A binder for this site on the probable transcription termination protein NusA of Methanococcus voltae faces a mixed surface. Leucines and isoleucines offer hydrocarbon to bury, but among them lie charged side chains and backbone groups that need polar partners if they give up water. The binding outcomes here are predictions drawn from computed structures of the complex, and neither has been measured.

Target sequence: MRIKLNTEDIMRISLFEKMTGADVIDSVADEEKITFVIKEGDIGAAIGKGGENVRNATEKFGRKIDLIEYSDDVKQFIRNIFAPVELEDVWTKKFGDDLVVYLRIHPKLRRAIIGDKGKKIDSAVDLVSRLSGVKNIKVIAGLRKDNKKVAKKEEAPVKAEEVKPEVKPEAEAVKAPEATETQNAE

Starting binder: MSTEEIIQKIMKEIEELSEKYIRSKLFWKFFRKFRKMLRDPEKYSKKEWEKALKEAKELRKELEKKDKQ

Folding the sequences together gives this model.
């Protein structure tokens, strides 16, 4: 993986900015695609009207173009990297001087975050570590913390007593004629 | 010597500085200035390109000084 800009990167960035008017923060490329990290607020210019700038760039560079909006907020930058995939949670933890990002994702969406042979998550780590103090990203496939026990207790005492349904349930049974679509149509 | 050789020297400075300083606001401010000059290189005299090369070398010194502190 490249850890610095080379001449090819500099020329690609300059040309893309000329084509779109968007400010580019960083660029990473491989044989299959070019990724541009775009200054916050400039993503619309990078895409262009109806996506025309992205299409023109794809044609010009001959590779797929991927656009990521930069954010000074690491958690938001992580969400931008994986958009439109929805992350259940994003948080950070320090281990000494090392900052590690954790993200939680629904198990069905884990492949979308990991990518083919882990390529997407590895690229994300490269971008985040280069543009921030983050050392790694750890993916947790699972559901949010379990609040079921607390919710059941609150639900049972409150609703069963004073809530509505048992107050007037007999009205539904009586009013069920079979006319038309519903029997309730009196 | 030539304007083209000066531009290549500036590019080399940018490549080397980016390894450590890609997150630096100072680095990106200069890099943006250089990219603007590259869009219309004929607008700029050889002296202006020489000034930009000096600025790139001064940027390296400034970034390295901050890094030591």
């Amino acid at each position: 993986m490249r850890i610095k800009l080379n001449t090819e990167d500099i020329m690609r960035i300059s040309l893309f900015e000329k084509m779109t008017g968007a400010d580019v923060i960083d660029s990473v490329a491989d044989e299959e695609k070019i990724t541009f990290v775009i200054k916050e607020g400039d993503i619309g210019a990078a895409i262009g009207k109806g996506g025309e700038n992205v299409r023109n760039a794809t044609e010009k560079f001959g590779r797929k173009i991927d656009l990521i909006e930069y954010s000074d907020d690491v958690k938001q930058f992580i969400r931008n990297i994986f958009a439109p995939v929805e992350l259940e949670d994003v948080w950070t933890k320090k281990f000494g001087d090392d900052l590690v990002v954790y993200l939680r994702i629904h198990p069905k969406l884990r492949r979308a975050i990991i990518g083919d042979k882990g390529k997407k998550i590895d690229s994300a780590v490269d971008l985040v570590s280069r543009l921030s103090g983050v050392k790694n990203i750890k993916v947790i496939a699972g559901l949010r913390k379990d609040n079921k026990k607390v919710a059941k207790k609150e639900e049972a005492p409150v609703k069963a007593e004073e809530v509505k349904p048992e107050v007037k349930p007999e009205a539904e049974a009586v009013k069920a004629p079979e006319a038309t679509e519903t029997q309730n149509a009196e | 010597m030539s304007t083209e050789e000066i531009i290549q020297k500036i590019m080399k400075e940018i490549e080397e500085l980016s390894e450590k300083y890609i997150r630096s606001k100072l680095f990106w401010k200069f890099f943006r200035k250089f990219r603007k000059m590259l869009r219309d290189p004929e607008k700029y005299s050889k002296k202006e390109w020489e000034k930009a090369l000096k600025e790139a070398k001064e940027l390296r010194k400034e970034l390295e000084k901050k890094d030591k502190q």

The binder, a 69-residue minibinder, meets the target with two helices and the loop between them. Its first helix lies along target residues 3 to 11, the loop reaches target residues 130 to 132, and the second helix extends toward target Glu17. Each step makes one substitution in the binder and is compared with the reference, the best design so far.

The first step, I22P, is predicted to be damaging. In the binder's loop, Ile22 rests against target Leu5 and Arg130, whereas the proline variant yields no reliable pose. Proline has less reach and restricts the backbone, either of which could disturb the fit.

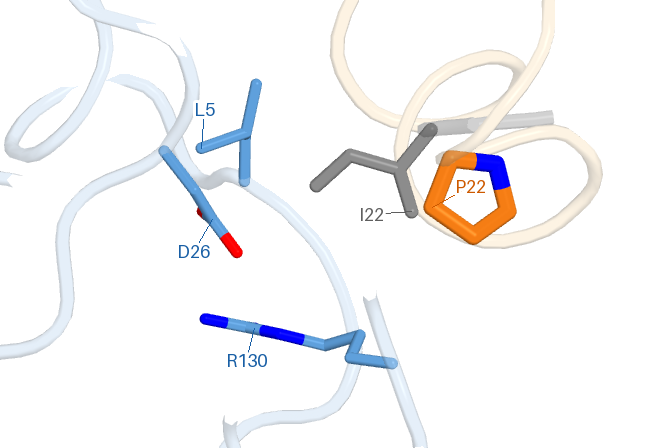
I22P overlaid on the earlier pose, with the old side chain in gray, the new one in orange, and target Leu5, Asp26 and Arg130 in blue. Each close-up shows one of several predicted models, with close polar atoms joined by dashes; the text follows the consensus of the predictions, so the two can differ.

At the next loop position, R23F is expected to reduce affinity. Binder Arg23 hydrogen-bonds to the backbone of target Arg130 and Ser132 and lies against Arg130 and Leu131. With phenylalanine, the binder's placement is uncertain. A nonpolar ring may be a poor neighbor for these backbone groups.

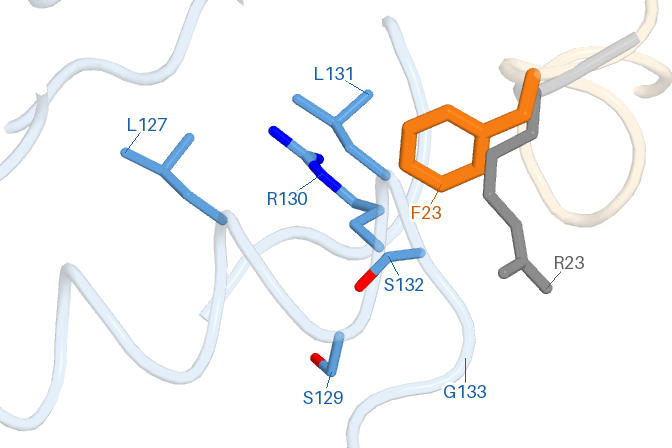
R23F overlaid on the earlier pose, beside target Arg130, Leu131 and Ser132.

With E19M, predicted affinity falls. Glu19, in the binder's first helix, contacts target Ile3 and Lys4, and the methionine variant cannot be placed with confidence. Losing a negative charge near the lysine may matter, although the reference shows no salt bridge there.

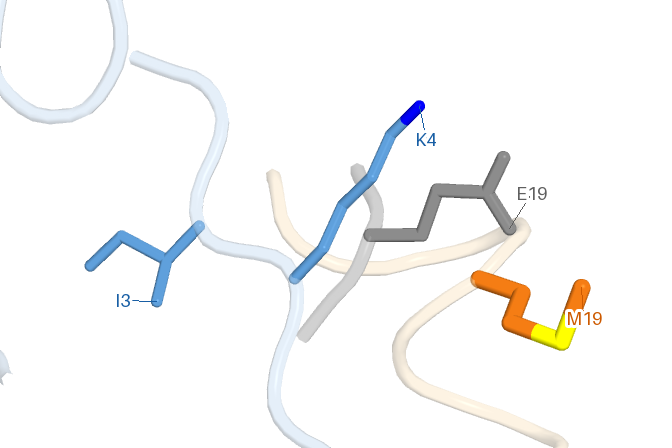
E19M with target Ile3 and Lys4.

R23S is predicted to be tolerated, without displacing the reference. Serine gives up the hydrogen bonds of binder Arg23 and only grazes target Arg130. Those bonds therefore seem dispensable, and their loss alone is unlikely to explain the phenylalanine result.

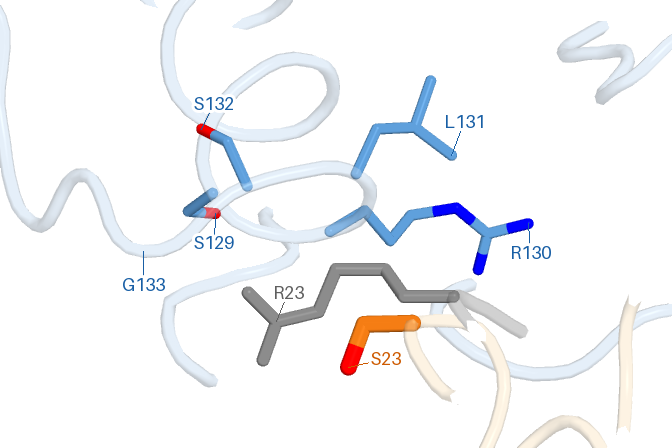
R23S beside target residues Ser129 to Gly133.

R23M is expected to reduce affinity. Methionine keeps much of arginine's length, yet no dependable pose replaces the contacts with target residues 130 to 132. Taken together, the variants suggest that this loop position accepts polar side chains, long or short, more readily than hydrophobic ones.

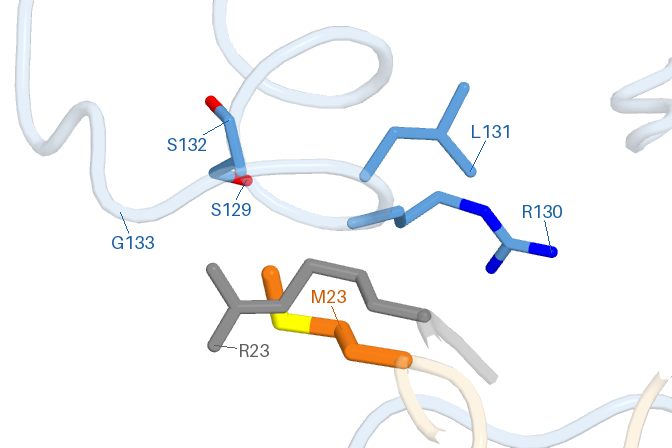
R23M near target Arg130, Leu131 and Ser132.

Predicted affinity falls with S18A. Ser18, in the binder's first helix, sits against target Leu5 and hydrogen-bonds to its backbone; the alanine variant has no well-defined pose. Since alanine differs only in lacking the hydroxyl, that hydrogen bond is probably valuable.

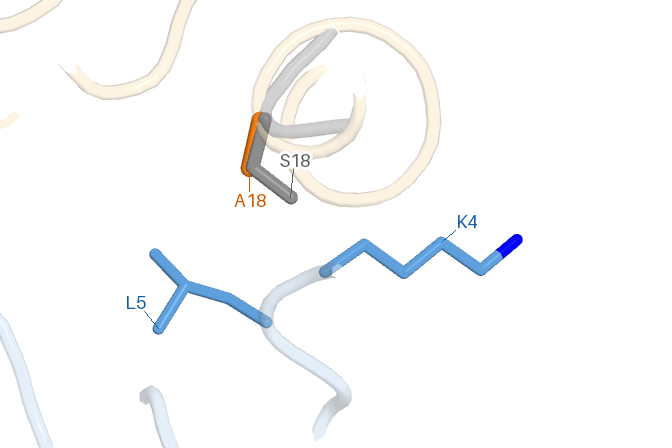
S18A overlaid on the earlier pose, with target Lys4 and Leu5.

In the binder's second helix, R32N is predicted to be damaging. Arg32 only brushes target Asp23, so its contacts do little to explain why the variant lacks a reliable pose. Lost attraction to the aspartate and asparagine's weaker preference for helices are both possible causes.

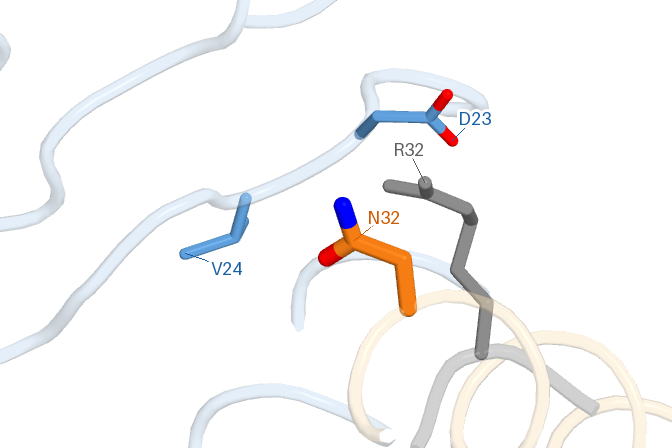
R32N with target Asp23 and Val24.

E15Q is expected to reduce affinity. Glu15, in the binder's first helix, contacts target Asn6 and Thr7 and hydrogen-bonds to both the backbone and side chain of Thr7. Glutamine keeps the shape but trades a charged acceptor for a neutral amide, and in this background the pose becomes uncertain.

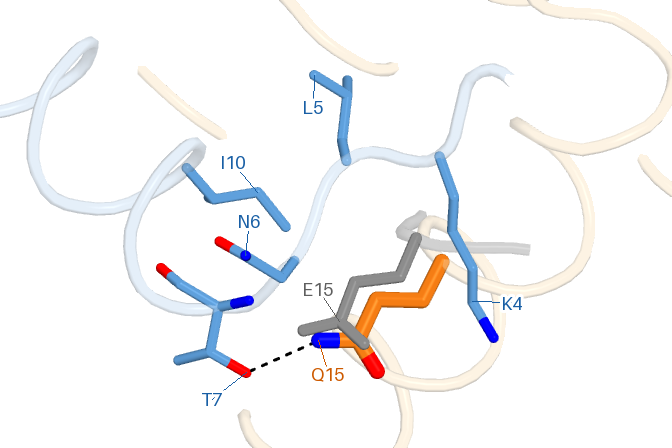
E15Q with target Leu5, Asn6 and Thr7.

W28R is predicted to be advantageous and becomes the reference. Trp28, in the binder's second helix, packs against target Ile25, while arginine makes only glancing contact with Ile25, Tyr70 and Leu131. Those touches hardly explain the gain, which may come from a better fit nearby: binder Ile22 now reaches target Asp26 and Leu131. Binder Glu15 also trades packing against target Thr7 for packing against Leu5.

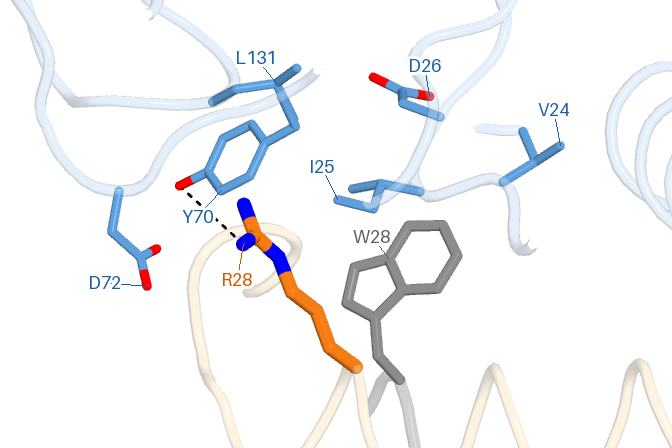
W28R among target Ile25, Tyr70, Asp72 and Leu131.

With R28L, predicted affinity falls sharply. The light contacts of binder Arg28 with target Ile25, Tyr70 and Leu131 give way to an unresolved pose. Arginine outperforms both tryptophan and leucine, which suggests that this position wants a long, flexible side chain with a polar tip despite its hydrophobic neighbors.

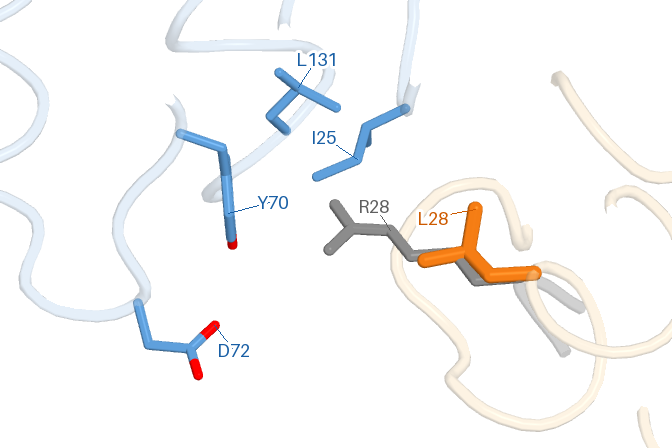
R28L among target Ile25, Tyr70, Asp72 and Leu131.

E15K is predicted to be damaging. The binder's lysine lies against target Asn6 and Thr7 and still hydrogen-bonds to the threonine, but it loses glutamate's contact with Leu5 and its bond to the Thr7 backbone. Lysine's ammonium group can only donate hydrogen bonds, so it probably cannot replace an acceptor here.

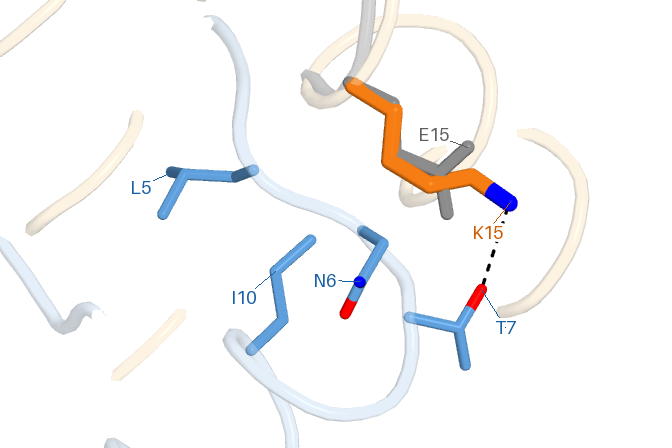
E15K with target Leu5, Asn6, Thr7 and Ile10.

I22M is expected to enhance affinity and is carried forward with W28R. In the current reference, binder Ile22 touches target Asp26, Arg130 and Leu131; methionine keeps these and also reaches Leu5. Its longer, unbranched chain appears to span the space between the leucines better. Elsewhere, binder Arg28 gains a hydrogen bond to the target Leu131 backbone, while binder Met11 loses contact with the target's own Met11.

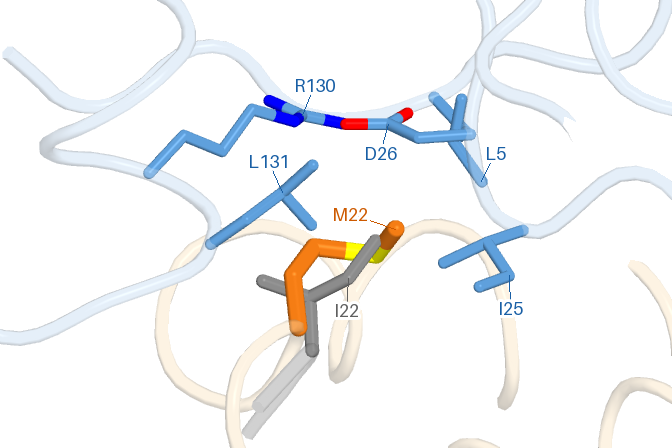
I22M among target Leu5, Asp26, Arg130 and Leu131.

Predicted affinity rises with R39H, which joins the reference. At the end of the binder's second helix, Arg39 forms a salt bridge with target Glu17. Histidine instead packs against target Ser14, Glu17 and Lys18 and hydrogen-bonds to Glu17 and the Ser14 backbone, while its own backbone bonds to Lys18. Binder Lys36 also gains a salt bridge with target Asp23. The compact ring seems to seat this end of the helix more snugly, outweighing the lost ion pair.

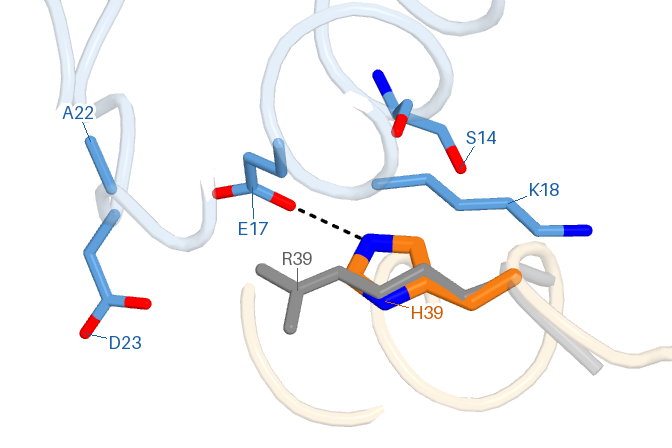
R39H with target Ser14, Glu17 and Lys18.

F31V is predicted to be damaging. From the binder's second helix, Phe31 covers target Leu5, Ile10 and Ile13, whereas valine scarcely reaches Leu5. Binder Phe34 picks up Ile10 and the first helix makes new contacts with target Ile3 and Lys4, but binder Glu15 loses its hydrogen bonds to Thr7. The large ring probably both fills the hydrophobic patch and keeps neighboring residues aligned.

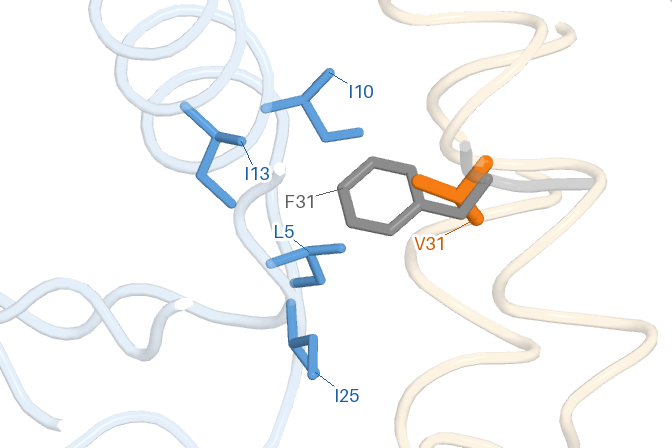
F31V facing target Leu5, Ile10, Ile13 and Ile25.

E15Q, now made in a reference with three substitutions, is predicted to be tolerated, and glutamate stays. Glutamine keeps the packing against target Leu5 and Asn6 and a hydrogen bond to Thr7, but not the bond to its backbone. Binder Met11 also loses contact with Thr7, and binder His39 its bond to the target Ser14 backbone. The same substitution was damaging earlier, so the improved interface may now absorb such losses.

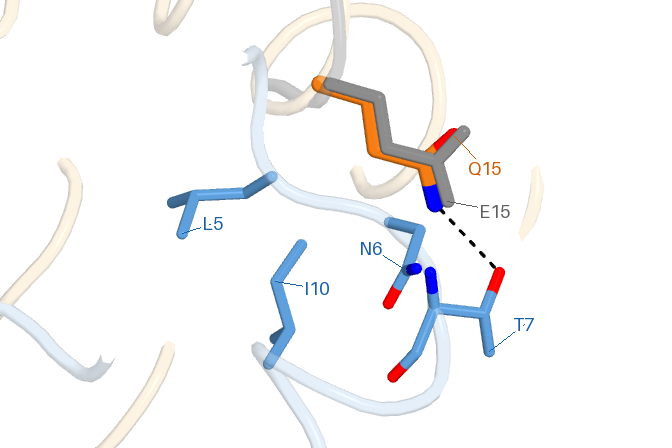
E15Q beside target Leu5, Asn6, Thr7 and Ile10.

M22K is expected to reduce affinity. The binder's lysine forms a salt bridge with target Asp26 and a hydrogen bond to the Ile3 backbone. However, it abandons methionine's packing against Leu5, Arg130 and Leu131 and brings a positive charge close to Arg130. Binder Arg23 also loses contact with target Gly133. The new polar bonds apparently do not pay for the repulsion and lost hydrophobic contact.

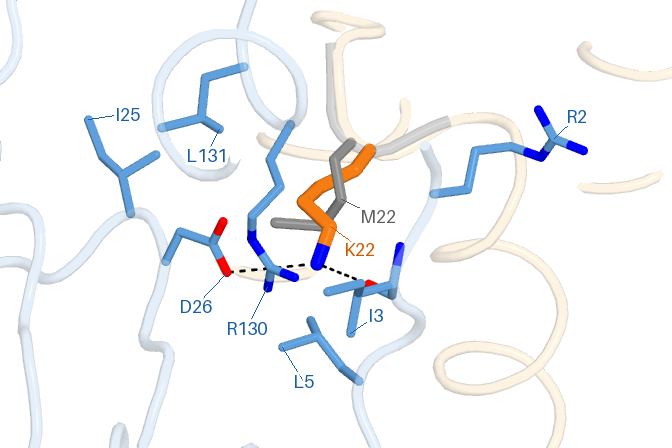
M22K among target Ile3, Leu5, Asp26, Arg130 and Leu131.

S18W is predicted to be severely damaging. Tryptophan spreads over target Lys4, Leu5 and Asp26 but forfeits serine's hydrogen bond to the Leu5 backbone. It also seems to crowd its neighbors: binder Glu15 loses Leu5, and binder Met22 loses both Leu5 and Asp26, although binder Arg23 gains a bond to the target Ser129 backbone. With the alanine result, this points to a need for both small size and a hydroxyl.

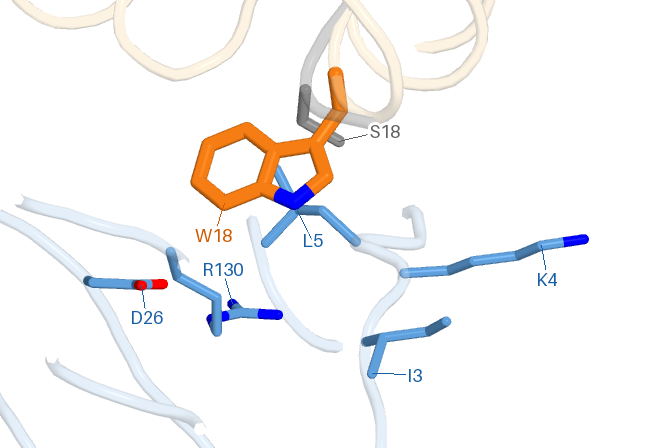
S18W with target Lys4, Leu5 and Asp26.

With H39E, predicted affinity falls steeply. Of the network that binder His39 makes with target Ser14, Glu17 and Lys18, glutamate keeps only packing against Lys18, plausibly because Glu17 repels it. The whole binder shifts: its loop moves onto target Ile25 and Tyr70, while its Ser18 and Glu19 let go of target Leu5 and Lys4.

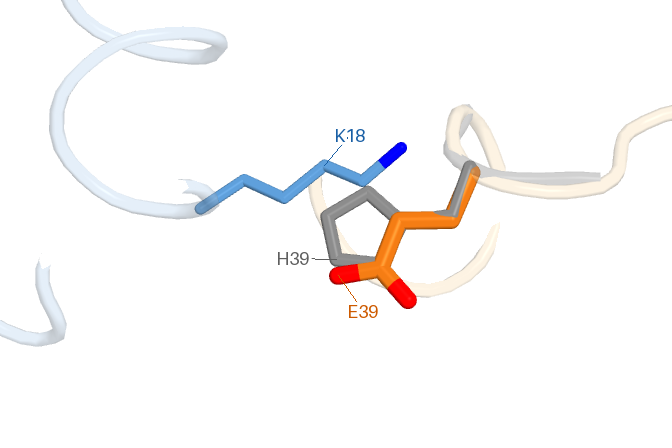
H39E beside target Lys18, with the earlier binder overlaid on the new pose.

The best design overall is I22M+W28R+R39H. It is predicted to bind far better than the starting binder, and its interface is modeled with confidence.

Final binder: MSTEEIIQKIMKEIEELSEKYMRSKLFRKFFRKFRKMLHDPEKYSKKEWEKALKEAKELRKELEKKDKQ

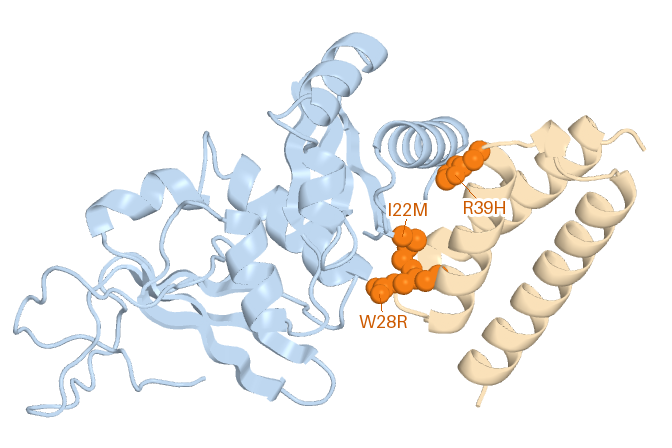
The final complex, with the target in pale blue, the binder in pale orange, and the side chains changed by I22M+W28R+R39H as orange spheres.

The predictions favor a hydrophobic center built around target Leu5. Binder position 31 wants a large ring such as phenylalanine over Leu5, Ile10 and Ile13, with binder Met11 and Ile14 adding cover on Ile10. Position 22 wants a flexible, uncharged chain such as methionine to span target Leu5 and Leu131.

Around that center, the predictions favor well-placed polar groups. Binder Ser18 bonds to the target Leu5 backbone and Glu15 to Thr7, with glutamine tolerated at 15 only in the improved design. Glu19 is preferred to methionine beside target Lys4, and position 23 takes arginine or serine. Position 28 suits arginine, which in the final model hydrogen-bonds to target Tyr70 and the Leu131 backbone, and position 39 suits histidine against target Ser14, Glu17 and Lys18. Salt bridges complete the modeled edge, from binder Arg32 and Lys36 to target Asp23, Arg35 to Glu17, Lys25 to Asp72, and Asp40 to Lys18; of these binder residues, only Arg32 has been varied.

In the binder, the predictions argue against hydrophobic side chains at 19, 23 and 28, bulk or a missing hydroxyl at 18, a small residue at 31, proline at 22, and asparagine at 32. They also disfavor lysine at 15 or 22 and glutamate at 39, where an appealing opposite charge on the target, Asp26 for position 22 or Lys18 for position 39, has a like charge close by.